A tryptophan on the strands of the target, a serine/threonine protein kinase from Streptomyces (possibly a single domain of it), offers its broad indole ring to a 93-residue minibinder. Around it lie further aromatic side chains, bordered by polar and charged ones. All structures and binding effects described here come from computation, and none has been measured in the laboratory.

Target sequence: MPPEGWRRDVKTGSEVHYTSPDAAQELAAKSSLARDDLMDSWQKSEENAQQGQQYRKIRLERTTFRGHPAVVWEYTFTLQGAPWHARLLGFTVEGKSYQINTWYWPDMEAEALQTYEKVRDTFTVL

Starting binder: DDDDDEEKKEFKQILELLEALLKKLRKEEEDASSSSSGSSSATDAIIETLFERLFDLLDKIMKKNGDNPFAQHLRPIAERLMRRFRRRRRAAA

Predicted starting complex, target first:
Amino acid sequence: MPPEGWRRDVKTGSEVHYTSPDAAQELAAKSSLARDDLMDSWQKSEENAQQGQQYRKIRLERTTFRGHPAVVWEYTFTLQGAPWHARLLGFTVEGKSYQINTWYWPDMEAEALQTYEKVRDTFTVL
Amino acid sequence: DDDDDEEKKEFKQILELLEALLKKLRKEEEDASSSSSGSSSATDAIIETLFERLFDLLDKIMKKNGDNPFAQHLRPIAERLMRRFRRRRRAAA
């Protein structure tokens, strides 16, 4: 679960968003039916993100999460000179695709990663 | 795929709209702090139109591929900007 004081927004379907009190970090958890190979799909999404100003890939890699096939994608880009850092984890369990994503300003990285890791480690597959 | 090329064009438009919205909202915040005349209704209508176009494009992409992770990143940014804009308009009314 997110830290105390975060705003929680439940979107349609199986998607929930959390926003930090200073709006410097946002975190989302989502599930949907799995479609294609996750790495192939996310590589296509990176092609779209490469159009962002000053896009920089930190990593886009196959991994495992709780023994399940997963992909991690980490990158930065700028909007109106303000940098945004993204760290996204996608994984597939029993035909369902899940995403645990966080977006933050780079100077919040230590706090953002601690929150991300706690949510990742406590996330329950439904 | 041919759909990949169209999607690239749509994301380019989305990024351009986000840049334009951020620029206009920053200017409105600067103008409001000067306590000069209130915001222009024409400027607010332009901003509403840009948000409508932005969300139309995001909805189109997500309807085709609901798991698009870049769209999942950009949509919360757009929603945050819209909430900030509408909160400010309500306070000014």

The tryptophan is target W103. The binder's third helix crosses it and the nearby target residues Y75 and F77, while the first helix runs past target N48, Q51, L79 and Q80. Each round is compared with the parent, the best design up to that point.

The first round makes G66P in the loop before the third helix, where the glycine backbone hydrogen-bonds to target K30. The predicted outlook for binding is positive, and the variant becomes the parent. Proline keeps that bond, while binder Q72 reaches target E15 and binder H73 meets target W84. Its ring may help by restricting a flexible loop.

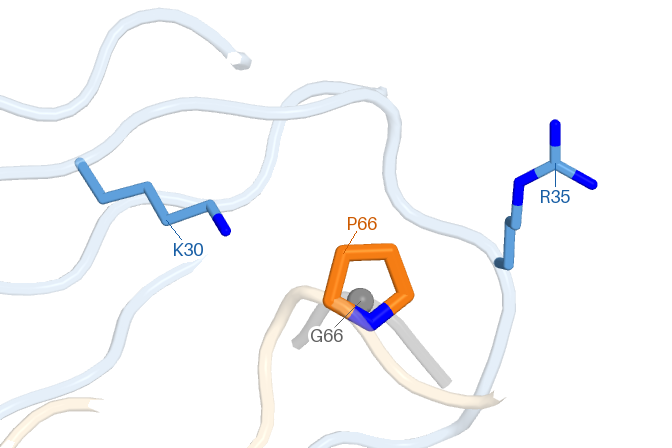
G66P near target K30 and R35, with the old residue gray, the new one orange and target residues blue. Only one of the repeated predictions is pictured each time, with dashes for its possible hydrogen bonds; the discussion ignores those that don't recur across predictions.

E7V+A93Q changes a first-helix glutamate lying against target N48 and a terminal alanine with no lasting contact. Against the parent, the computed advantage goes to the variant, and both substitutions are kept. V7 only grazes target N48, and Q93 stays free. Removing an acid near target E47 may ease repulsion, but neither substitution is tested alone.

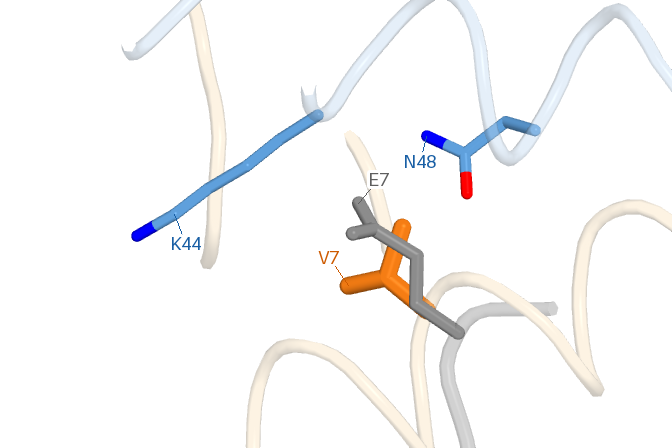
E7V with target K44 and N48.

F11V+L22A+P76M alters first-helix contacts with target N48 (from F11) and target L79 and Q80 (from L22), along with a third-helix proline resting on target H17 and E26. The result is improved predicted binding, and all three are carried forward. The smaller V11 still meets target N48, A22 retains only target Q80, and M76 extends the proline's contacts to target W103. Methionine plausibly suits both the indole and the helix better than proline does, although the credit cannot be divided.

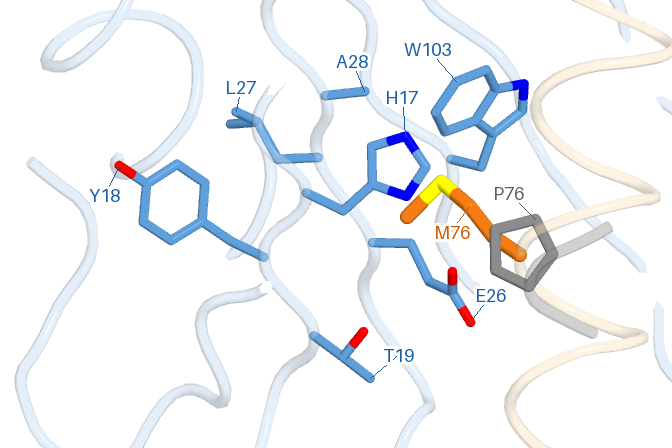
P76M among target residues including H17, E26 and W103.

K8F+K23A replaces two first-helix lysines: K8, whose backbone hydrogen-bonds to target Q51, and K23, which has no regular partner. Here modelled binding gets worse, and the parent stands. F8 lies against target N48, the bond to Q51 disappears, and binder V11 loses N48. A23 remains out of contact.

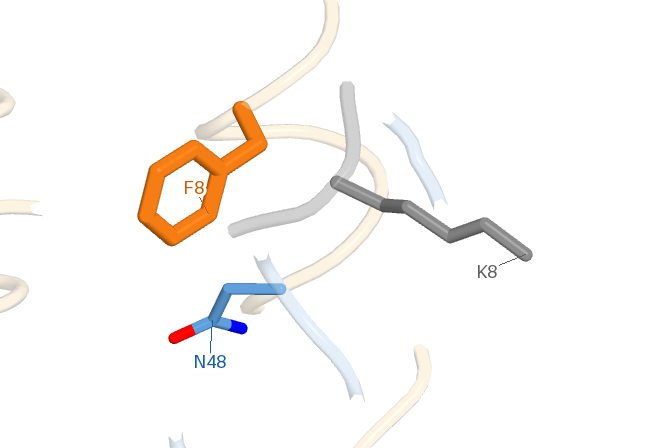
K8F beside target N48, with the old binder overlaid on the new pose.

The next round makes K8F alone, at the same contact with target Q51. The predicted outlook is negative, so this substitution suffices to do harm, and it is discarded. Again F8 takes over target N48 from binder V11, and binder L15 also leaves target Q51. The ring probably unsettles the first helix on this polar patch, where lysine is also a better match for the nearby target E47.

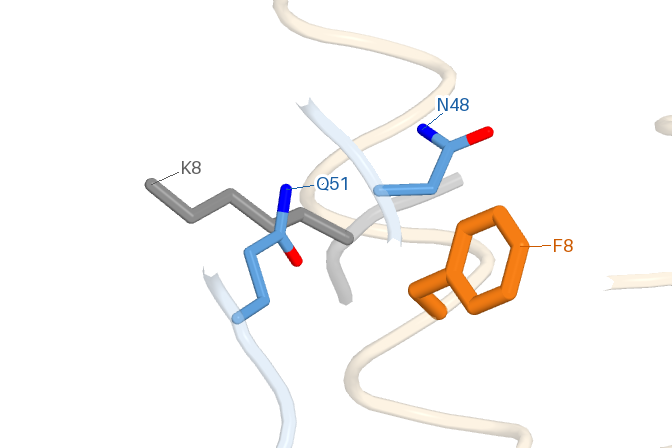
K8F with target N48 and Q51, the old binder overlaid on the new pose.

E79K reverses the charge of a third-helix residue that forms a salt bridge with target K11. The computed comparison is a tie, leaving the parent in place. K79 now faces a like charge, while hydrogen bonds appear elsewhere, including one from binder Q72 to target Q99. Either these compensate or the original bridge contributes little.

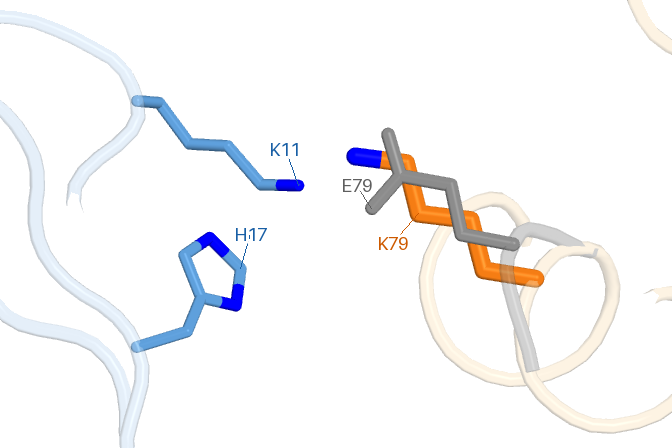
E79K near target K11 and H17.

D59R reverses a charge on the second helix, at a position without sustained target contact. The upshot is improved predicted binding, and R59 joins the parent. The arginine makes no lasting contact either, and the gains and losses elsewhere offer no clear explanation. An effect on overall charge or on the binder's fold is possible.

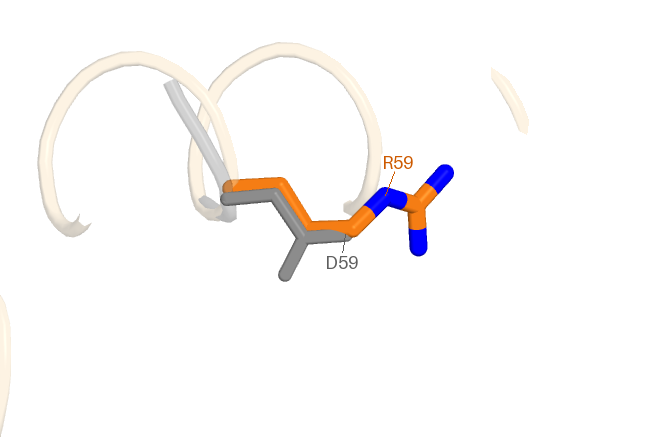
D59R, with no target residue near enough to be drawn.

K23L+D67S+P69Q involves three binder sites. K23 only brushes target Q80; D67, in the loop, forms a salt bridge with target K30 and hydrogen bonds with target S32 and Q99; and P69 starts the third helix against target W42 and W73. Modelled binding gets much worse, and none is kept. L23 settles against target Q80 and Q69 adds contacts with target S45, L88 and Q99, but S67 retains only the backbone bond to Q99. Losing the aspartate's pairings, or burying a polar amide where a rigid proline sat, could outweigh those additions.

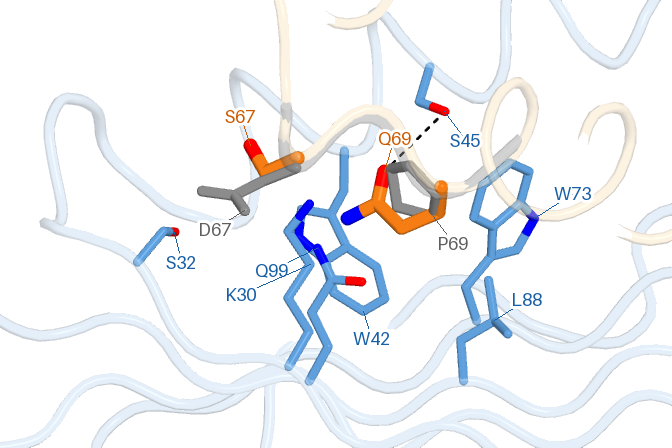
P69Q and D67S amid target K30, S32, W42, S45, W73, L88 and Q99.

K64Q neutralizes a second-helix lysine at the fringe of target R35. The predicted outlook is neutral, and the parent is retained. Q64 has no persistent contact, suggesting that the lysine's marginal one matters little.

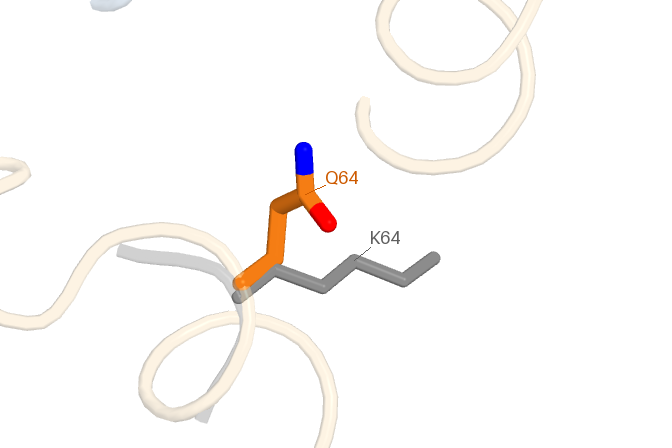
K64Q, with no target residue within drawing range.

R75V replaces a third-helix arginine salt-bridged to target E15. The computed advantage lies with the parent, which is kept. V75 does not reach the target, and binder D67 also loses its pairings with target K30 and S32. Valine is short, uncharged and a poorer helix former, so both the missing bridge and a disturbed helix may contribute.

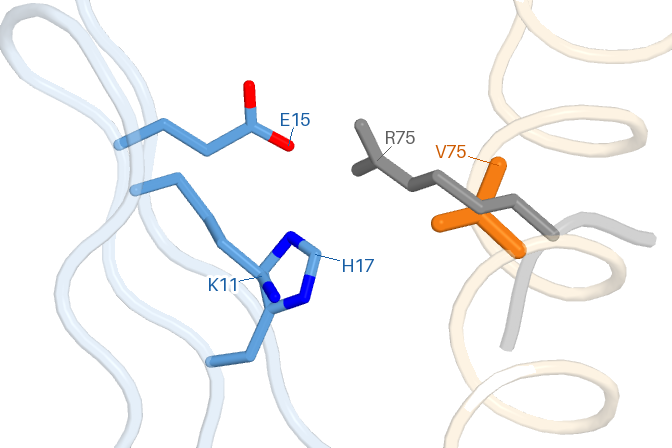
R75V facing target K11, E15 and H17.

K64D+H73M pairs the peripheral lysine near target R35 with a central third-helix histidine. Binder H73 hydrogen-bonds to target Y75 and W103 and nestles among their rings and those of F77 and W84. On balance, predicted binding is essentially unaffected, and the parent stays. D64 is out of contact, while M73 gives up the hydrogen bonds but touches the same rings. Nonpolar packing can apparently stand in for the polar interactions.

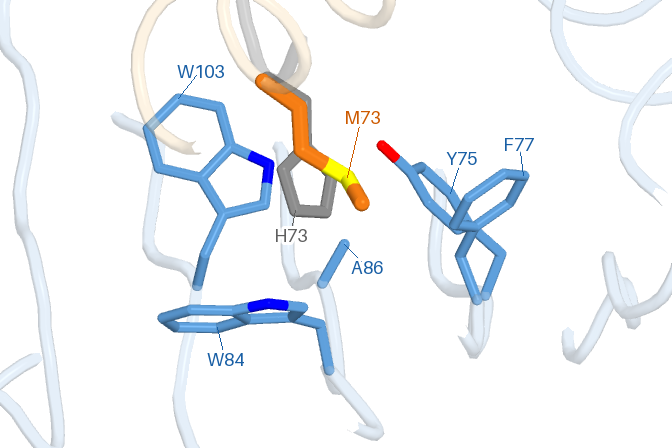
H73M among target Y75, F77, W84, A86 and W103.

K64I+H73Q+R80I revisits both sites and adds binder R80, a third-helix residue that pairs with target E26, hydrogen-bonds to the backbone of target A23 and leans on target W84. In this case modelled binding gets far worse, and the set is dropped. I64 remains marginal, Q73 keeps target Y75 and W103 but loses F77 and W84, and I80 retains only W84. Isoleucine cannot replace the arginine's polar links, a plausible cost alongside the thinner packing at position 73.

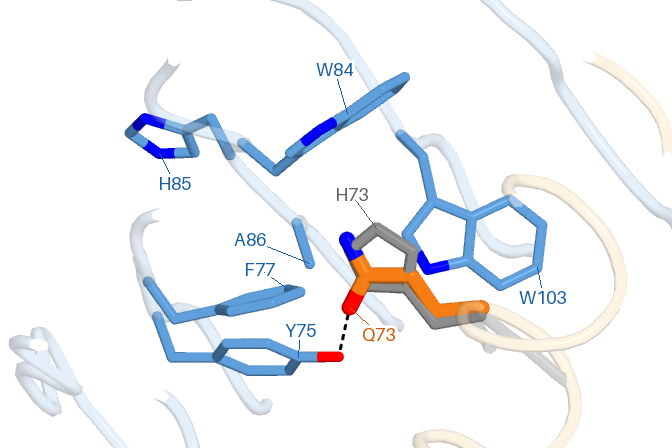
H73Q with target residues including Y75, F77, W84 and W103.

K64I+H73Q+M76F combines two of those substitutions with a change to binder M76, which lies across target E26, W84 and W103. The predicted outlook is neutral, so the parent continues. I64 is free, Q73 hydrogen-bonds to target Y75 and W103, and F76 covers the same residues as methionine. This points to R80I as the main liability of the preceding round, although F76 might instead be compensating for the other changes.

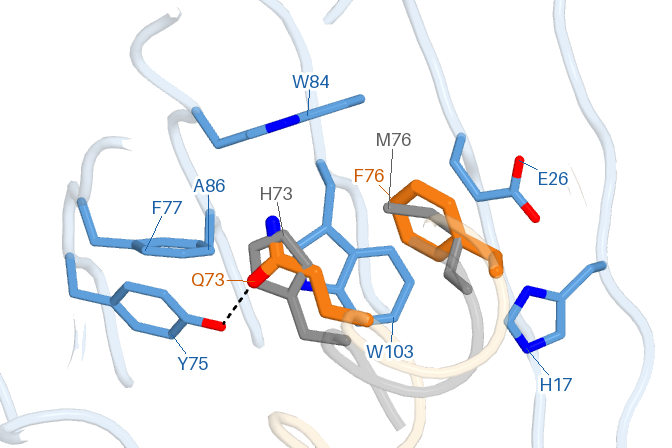
H73Q and M76F with target residues including E26, Y75, F77, W84 and W103.

R26I shortens a first-helix side chain that rests against target Q80. Variant and parent tie in the prediction, and the arginine stays. I26 only skims Q80, so this contact appears dispensable.

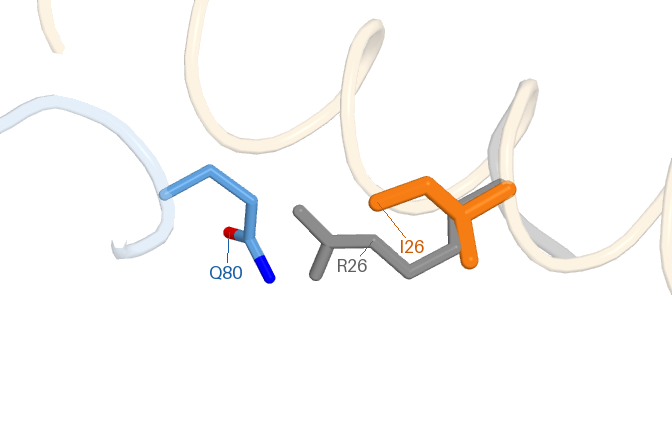
R26I beside target Q80.

K64F puts an aromatic ring in place of the lysine bordering target R35. The net effect is no appreciable change in predicted binding, and it is not adopted. F64 hardly reaches R35 either, consistent with a position too remote for its chemistry to count.

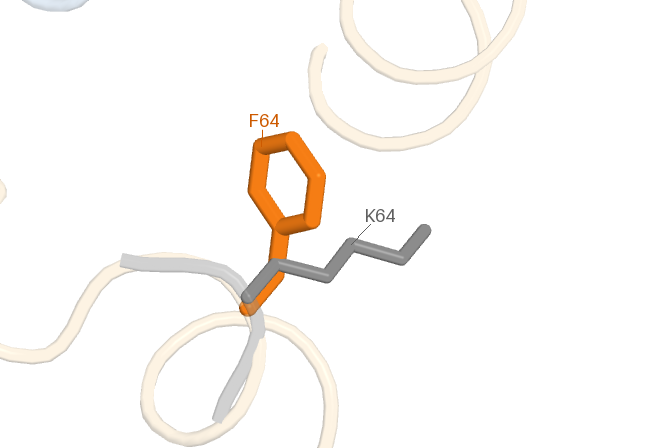
K64F, with no target residue close enough to show.

H73V+L74N changes the histidine in the aromatic cluster and its third-helix neighbor, a leucine in faint contact with target F77. Computed binding gets far worse, and the parent is retained. V73 touches only target W103, N74 has no stable partner, and binder D67 loses its bridge to target K30. Valine probably leaves the cluster underfilled, unlike the longer methionine and glutamine, while asparagine may weaken the binder's own packing. The two effects are not separated.

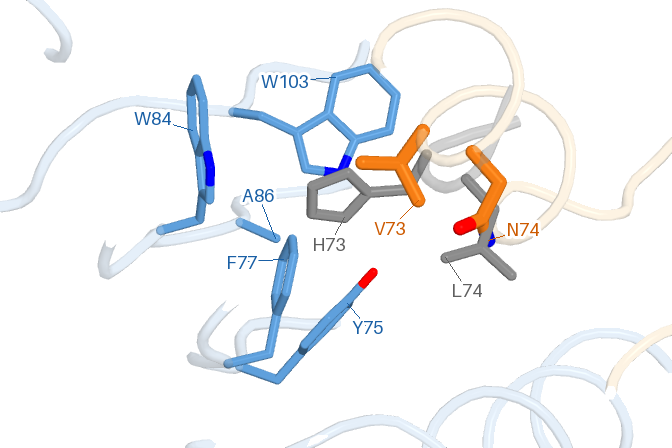
H73V and L74N near target Y75, F77, W84, A86 and W103.

The best design overall carries E7V+F11V+L22A+D59R+G66P+P76M+A93Q. It is predicted to bind far better than the starting binder, with a confidently modelled interface.

Final binder: DDDDDEVKKEVKQILELLEALAKKLRKEEEDASSSSSGSSSATDAIIETLFERLFDLLRKIMKKNPDNPFAQHLRMIAERLMRRFRRRRRAAQ

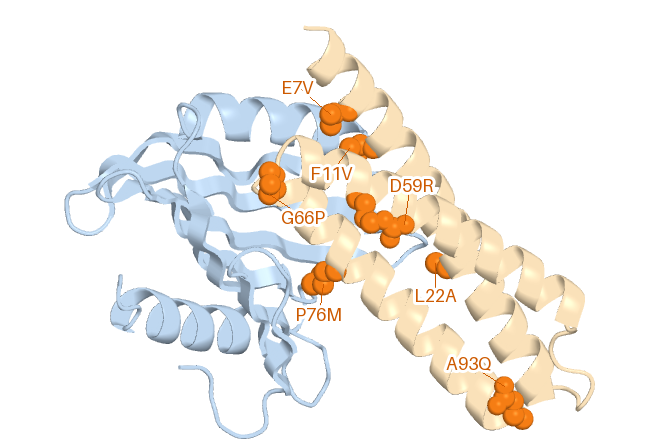
The whole final complex, with the target pale blue, the binder pale orange and side chains that differ from the start as orange spheres.

For this target, the predictions favor filling the aromatic surface of Y75, F77, W84 and W103 from the binder's third helix. Binder F70 sits against target Y75 and F77 but is never varied. Position 73 needs reach, with histidine, methionine or glutamine accommodated, and position 76 takes a large nonpolar residue such as methionine or phenylalanine. Around this core, the models favor binder R75 opposite target E15, R80 opposite target E26 and D67 opposite target K30, with prolines at binder positions 66 and 69. The evidence for D67, P69 and R80 comes from combined substitutions.

Away from the core, the predictions favor lysine at binder position 8 and, for unclear reasons, arginine at 59; small nonpolar residues are accommodated at 7, 11 and 22. Binder positions 26, 64 and 79 tolerate the changes tried. The choices to avoid are phenylalanine at binder position 8, valine at 75, short side chains at 73 combined with a polar residue at 74, and sets of substitutions that strip the charge from 67 or 80.